# Fitting a nanobody to a Chloroflexota DNA methyltransferase

A glutamate stood out on a helical surface otherwise rich in small side chains, among them glycine, alanine and cysteine. This site belonged to a DNA methyltransferase from a Chloroflexota bacterium, possibly a single domain of the protein, and the binder was a 112-residue nanobody. All structures and effects on binding described here came from computer prediction, and none from measurement in a laboratory.

Target sequence: MVVRRRTRTGTAAASRGSAPEILGCIRTIPRGCVMSYGDIAACAGAASPRQVGSLLAGTDHAVPWHRVVHADGSLAAPDHERQRQMLMAEGVRFRGSRVDMASCRHRPSSDG

Starting nanobody: EVQLVESGGGLVQAGGSLRLSCVASGITVSTSPLAWYRQPPGNERDWVATIYRKSLFYADSVKGRFTVSRDNAKNTLYLQMNSLEPEDTATYYCWDVLRDIWGQGTLVTVSS

A model of the two together, with the target as the first chain:
Amino acid sequence: MVVRRRTRTGTAAASRGSAPEILGCIRTIPRGCVMSYGDIAACAGAASPRQVGSLLAGTDHAVPWHRVVHADGSLAAPDHERQRQMLMAEGVRFRGSRVDMASCRHRPSSDG
Amino acid sequence: EVQLVESGGGLVQAGGSLRLSCVASGITVSTSPLAWYRQPPGNERDWVATIYRKSLFYADSVKGRFTVSRDNAKNTLYLQMNSLEPEDTATYYCWDVLRDIWGQGTLVTVSS
């Protein structure tokens, strides 16, 4: 197994699917919007939504992690109530325990 | 040192058009996730548009009227604003998402 040094330095500009690319995508999510793990994987070129989830769980990152939810709108953070309160403070609407994805899902323009 | 300098703001009548520029130094515009935000007088900054890789994202309030583009040779991000409305009056900022660096802003005033 080639154990790549996970060097935070020496890496060229963010490549598709890399941690900087995934974190960069998450940082672009505006207040009051959400993306699913799958949305982020598609945008950043990650291999799977699971790669996005593993990255967020694996280290403490200064990103708006609360704006990342499951595709069905269910909350993913260990403290669902904290995530819910942060999203509600930003104006995100809920249907029961799930985010109303139709009202706030952050998606690229089809013209792009 | 990363710097972003916005220009192109001014006074324009409703229905008019204006193109804003954000000249970057210390980063490469073609590979950096960049966004436009605006701050209406007396209000918080609102997201306008994001360019991330080949994806373009627009706030609902500007879709079909505003277009983001880049000129890699000039290392410049543009915001073409058409069909301007008085509600578009704001200071417009460009933002380097990864480095959390903002430009100084350029004022757009749309008169009715």

Numbering runs sequentially along each chain, without an antibody scheme. At the start, the binder's Y52 hydrogen-bonded to that glutamate, the target's E21, and R53 formed a salt bridge with it. Binder residues 56 to 58 followed the target's H106–S109 loop, while the framework residue W47 lay against the target's P30 and H106.

Each design was compared with the working design, the best so far, which was initially the starting nanobody. Substitutions always refer to the binder.

## Y52I

Y52I, in CDR2, was predicted to weaken binding greatly. The tyrosine had hydrogen-bonded to the target's E21, including its backbone, and rested against C25 and C43. Isoleucine cannot make those side-chain bonds, and their removal may explain why the complex could no longer be modelled reliably.

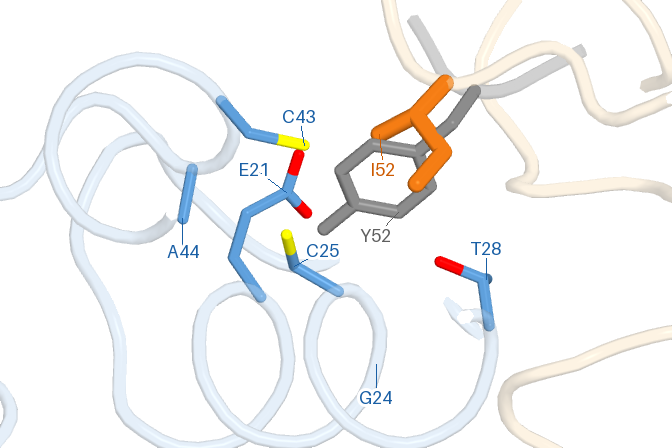
Y52I near the target's E21, C25 and C43, with the old side chain gray, the new one orange and target residues blue. The close-ups each come from a single predicted structure, whose polar contacts are dashed; the text counts only contacts that most of the models share.

## V97L

V97L, in CDR3, also brought a large predicted loss. Valine had sat against the target's helical R27 and T28, whereas the leucine variant had no dependable placement. Leucine is only one carbon larger, so the fit here may have been tight.

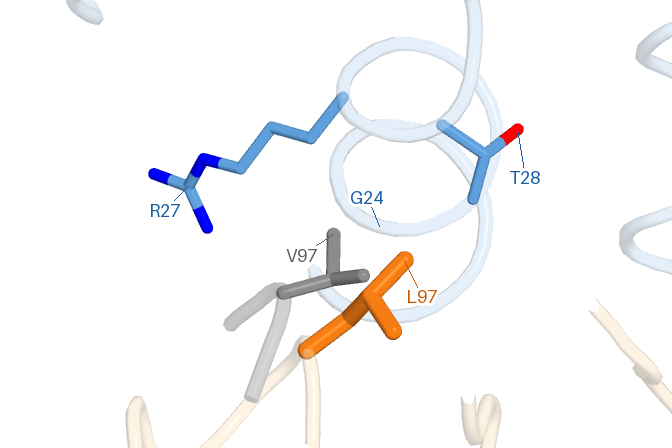
V97L beside the target's G24, R27 and T28.

## L56K + F57W

With L56K + F57W in CDR2, the nanobody was expected to be a much weaker binder. L56 had shared a backbone hydrogen bond with the target's S109, and F57 had covered H106, R107 and P108. The new binding mode was too uncertain to show which substitution was responsible.

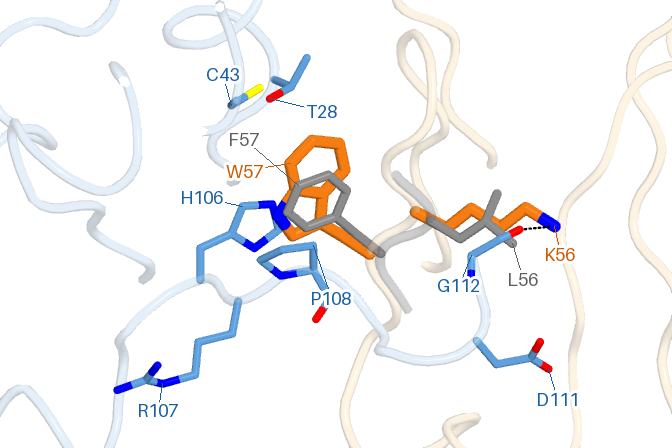
L56K + F57W near the target's C43, H106, R107, P108 and G112.

## F57W + R99N

F57W + R99N ranked worse. The larger tryptophan kept the loop contacts and added the target's C43, while position 99 in CDR3 went from no stable contact to grazing R8. However, the binder shifted, and its Y52 lost the bond to the E21 backbone, which may have outweighed the extra packing. The starting nanobody remained the working design.

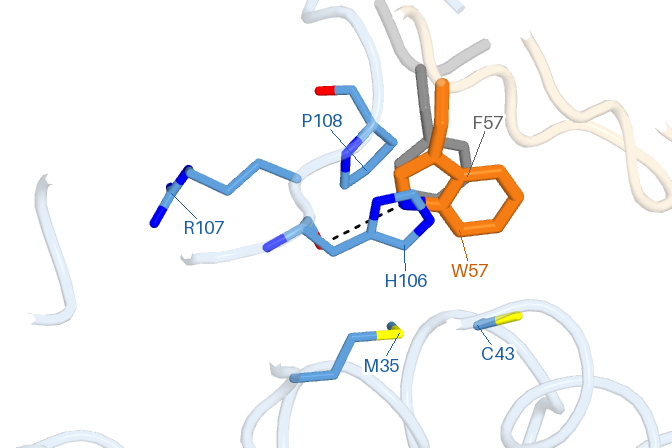
F57W among the target's M35, C43, H106, R107 and P108.

## P33F + L56K

P33F + L56K produced a large predicted loss. In CDR1, P33 had only brushed the target's T28, and L56 had been bonded to the S109 backbone. This pairing of an aromatic ring and a positive charge yielded no trustworthy complex, leaving the cause open.

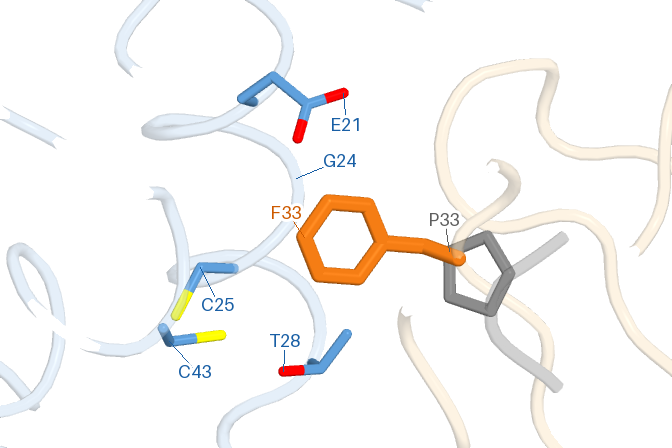
P33F near the target's E21, G24, C25 and T28.

## Y52I + S55F + F57W

Y52I + S55F + F57W, all in CDR2, was predicted to strengthen binding and became the working design. Serine 55 had scarcely reached the target's P108, but phenylalanine spanned A42, C43 and P108. W57 added C43 and a hydrogen bond to H106. I52 kept C25 and C43 while giving up the bonds to E21.

The binder shifted, losing R53's salt bridge but also its proximity to the target's similarly charged R16. Its W95 met R27, and V97 gained G24 and a backbone hydrogen bond to R27. A broader nonpolar surface plausibly compensated for the lost polar bonds, though no single substitution could take the credit. Y52I, so costly alone, was acceptable in this company.

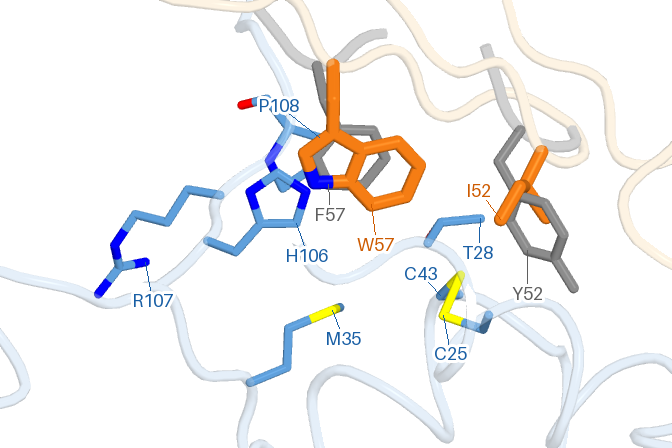
Y52I and F57W with the target's C25, C43, H106, R107 and P108.

## W57D

W57D ranked far worse. The tryptophan's contacts with the target's C43 and H106–P108 disappeared, and the nanobody bound in another orientation, with aspartate forming a salt bridge to R67. A small charged group was probably a poor replacement for a ring covering this patch.

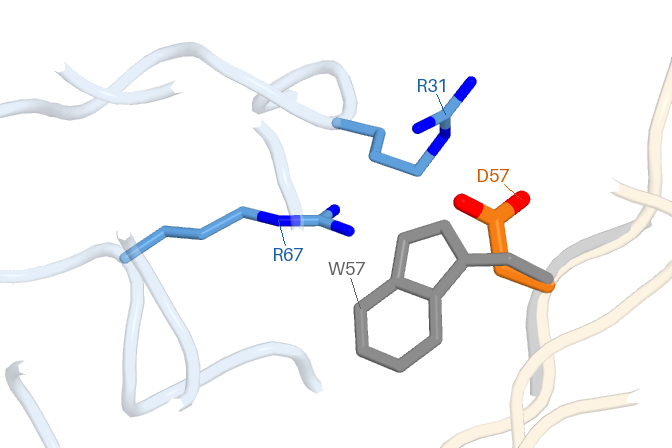
W57D with the target's R31 and R67, the previous binder superimposed on the variant's pose.

## L56K + R99N

L56K + R99N gave a predicted gain, and both were carried forward. Lysine preserved the backbone bond to the target's S109 and reached G112, while N99 lightly met G10 and T11, where arginine had made no lasting contact. Elsewhere, I52 gained T28 and R53 again approached R16.

These modest changes did not clearly explain the gain. Both substitutions had appeared in poorer designs, so their value may have depended on the remodelled CDR2.

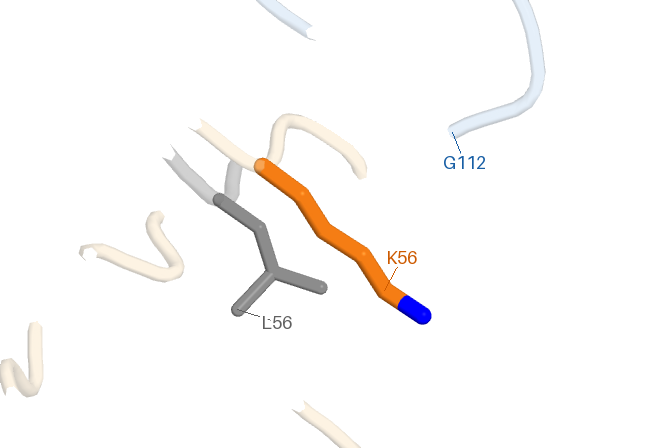
L56K beside the target's G112.

## K56R + Y58V + V97L

K56R + Y58V + V97L was predicted to weaken binding sharply. K56 and Y58 had held the target's S109, and V97 had engaged G24, R27 and T28. No reliable arrangement emerged for the variant. V97L was a suspect, given its earlier result alone, but the CDR2 substitutions could also have contributed.

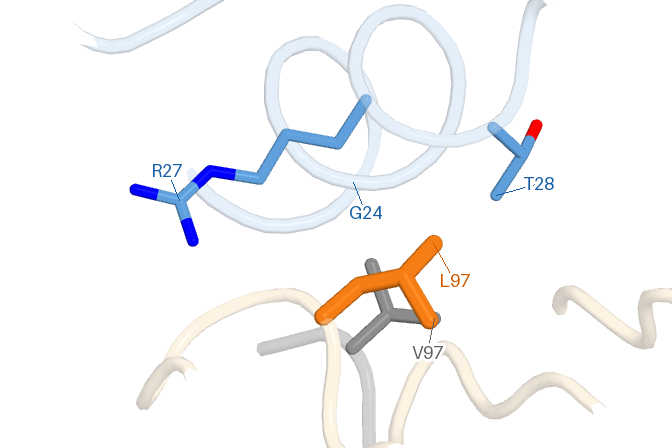
V97L near the target's G24, R27 and T28.

## Y58S

The Y58S variant was expected to be a far weaker binder. This CDR2 tyrosine had leaned against the target's S109, and serine kept no consistent contact. R53 also moved away from R16, but any relief of repulsion was evidently insufficient. The ring's reach probably helped hold the target loop.

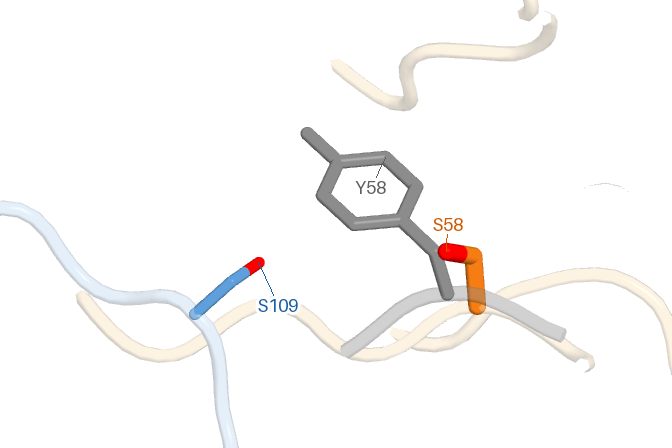
Y58S next to the target's S109.

## P33F

P33F alone ranked better and joined the working design. Proline had by now been just skimming the target's E21, whereas phenylalanine lay across E21, G24 and C25. Glycine has no side chain, leaving a helix surface that a flat ring can approach closely.

R53 regained its salt bridge to E21 and bonded to the A44 backbone, although I52 lost C25 and T28 and V97 lost its bond to R27. The contrast with P33F + L56K in the starting nanobody suggested that the ring needed the intervening changes.

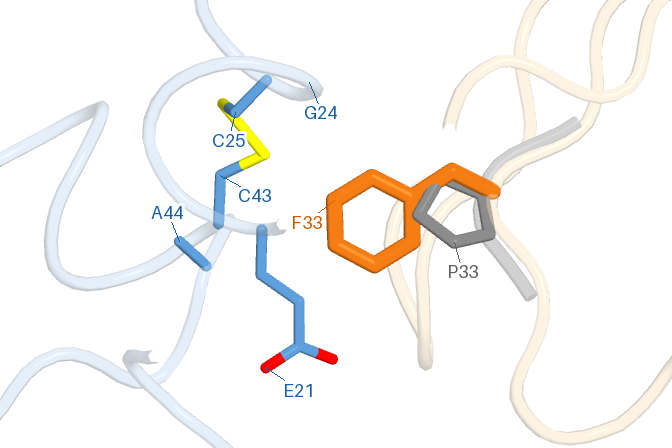
P33F with the target's E21, G24, C25, C43 and A44.

## R53N + W57F

R53N + W57F left predicted binding about unchanged and was not kept. Asparagine retained the hydrogen bond to the target's C43 backbone but lost the one to A44 and the E21 salt bridge. It also removed a positive charge from beside R16.

F57 kept tryptophan's packing partners and added M35, but lacked the bond to the H106 backbone. I52 recovered C25 and T28. Gains and losses may simply have cancelled.

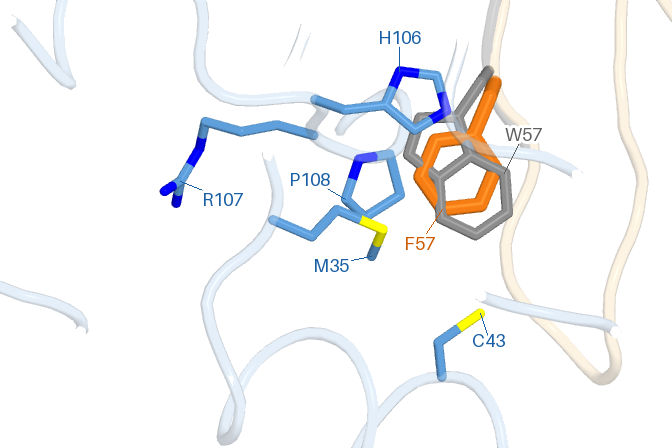
W57F among the target's M35, C43, H106, R107 and P108.

## F33E + I52P + R53L

A large predicted loss followed F33E + I52P + R53L, and the binder's placement became uncertain. F33 had covered the target's E21, G24 and C25, I52 had touched C43, and R53 had supplied polar bonds. Glutamate might have repelled E21, proline might have distorted CDR2, and leucine could not replace arginine's bonds. These effects could not be separated.

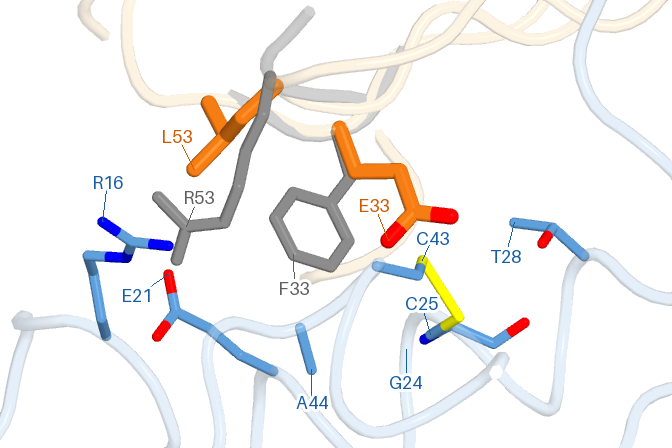
F33E and R53L near the target's R16, E21, G24, C25 and C43, the variant superimposed on the earlier design's pose.

## T50D + I52V

T50D + I52V, both in CDR2, ranked much worse. T50 had rested on the target's T28 and I52 on C43, but the variant gave no credible complex. Burying an aspartate without a compensating charge is generally costly, and valine shortens the nonpolar reach. Either could have mattered.

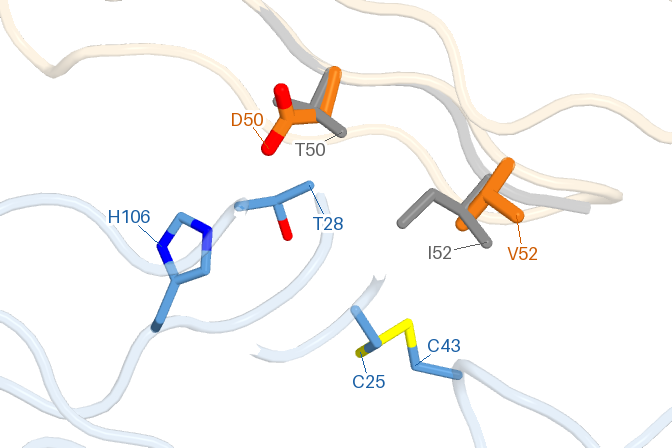
T50D + I52V near the target's C25, T28, C43 and H106, the variant overlaid on the earlier design's pose.

## V97H

V97H was predicted to weaken binding substantially. Valine had contacted the target's G24 and T28, while histidine kept only G24. The neighbouring binder residue L98 lost E21, although I52 gained C25 and T28. The larger, polar ring apparently fitted the helix less well.

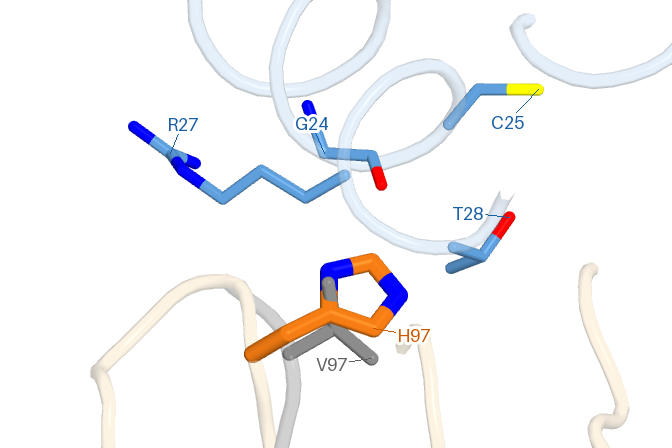
V97H beside the target's G24, C25, R27 and T28.

## V97F

V97F likewise gave a large predicted loss. Phenylalanine kept the target's G24 and T28 and added a backbone hydrogen bond to R27. I52 gained C25 and W57 bonded to the R107 backbone, while R53 lost its E21 salt bridge.

The contacts alone did not account for so large a drop. With leucine, histidine and phenylalanine all faring badly, the simplest inference was that this position suited valine's compact shape.

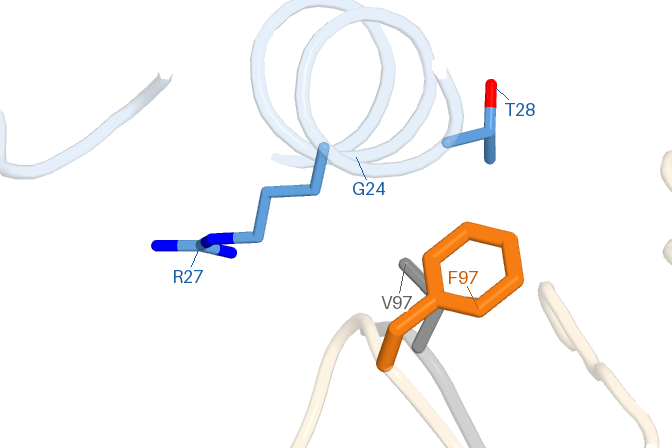
V97F against the target's G24, R27 and T28.

## F33A + K56L + W57F

F33A + K56L + W57F was expected to be a much weaker binder. Alanine lost the ring's hold on the target's E21, G24 and C25. L56 kept the S109 backbone bond, while F57 exchanged C43 for M35 and lost the H106 hydrogen bond. As the binder shifted, R53 lost its bond to A44, I52 gained C25 and V97 gained R27.

Removing the ring at 33 was a plausible main cause, since L56 and F57 had each been tolerated before, but it was not isolated.

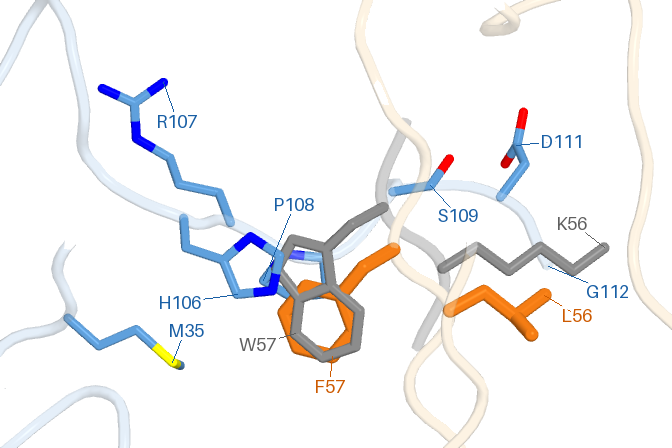
K56L and W57F with the target's M35, H106, R107, P108 and S109.

## What the predictions favor

The best design carried P33F + Y52I + S55F + L56K + F57W + R99N. It ranked far better than the starting nanobody, and its interface was predicted with confidence.

Final nanobody: EVQLVESGGGLVQAGGSLRLSCVASGITVSTSFLAWYRQPPGNERDWVATIIRKFKWYADSVKGRFTVSRDNAKNTLYLQMNSLEPEDTATYYCWDVLNDIWGQGTLVTVSS

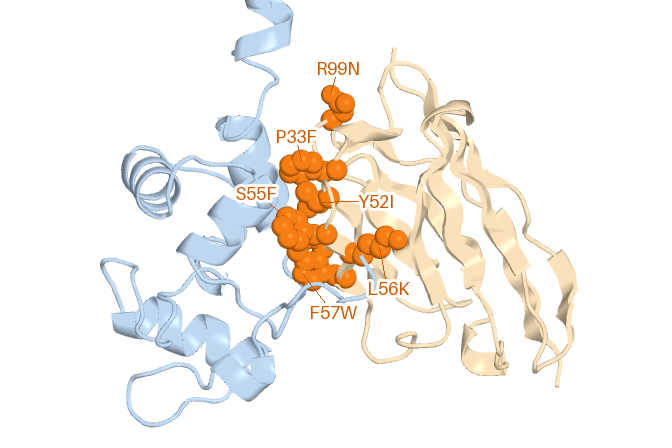
The whole final complex, with the target pale blue, the binder pale orange and side chains that differ from the start as orange spheres.

The predictions favor aromatic coverage of this target: F33 over its E21, G24 and C25, F55 across A42, C43 and P108, a ring at 57 against C43 and H106–P108, and Y58 beside S109. Compact V97 suits the helix at G24 and T28. I52 fits against C43 once its neighbours are remodelled, with T50 on T28, L98 on E21 and W47 on P30 and H106 completing the packing.

Polar side chains appear more negotiable. Position 56 bonded to S109 through its backbone with either leucine or lysine, and R53's salt bridge could be given up in combination with W57F. The models argue against larger residues at 97, aspartate at 57 and serine at 58, and, less directly, against small or acidic residues at 33 and aspartate at 50. They also favor judging substitutions in context, because several in the final design had first appeared in poorly ranked ones.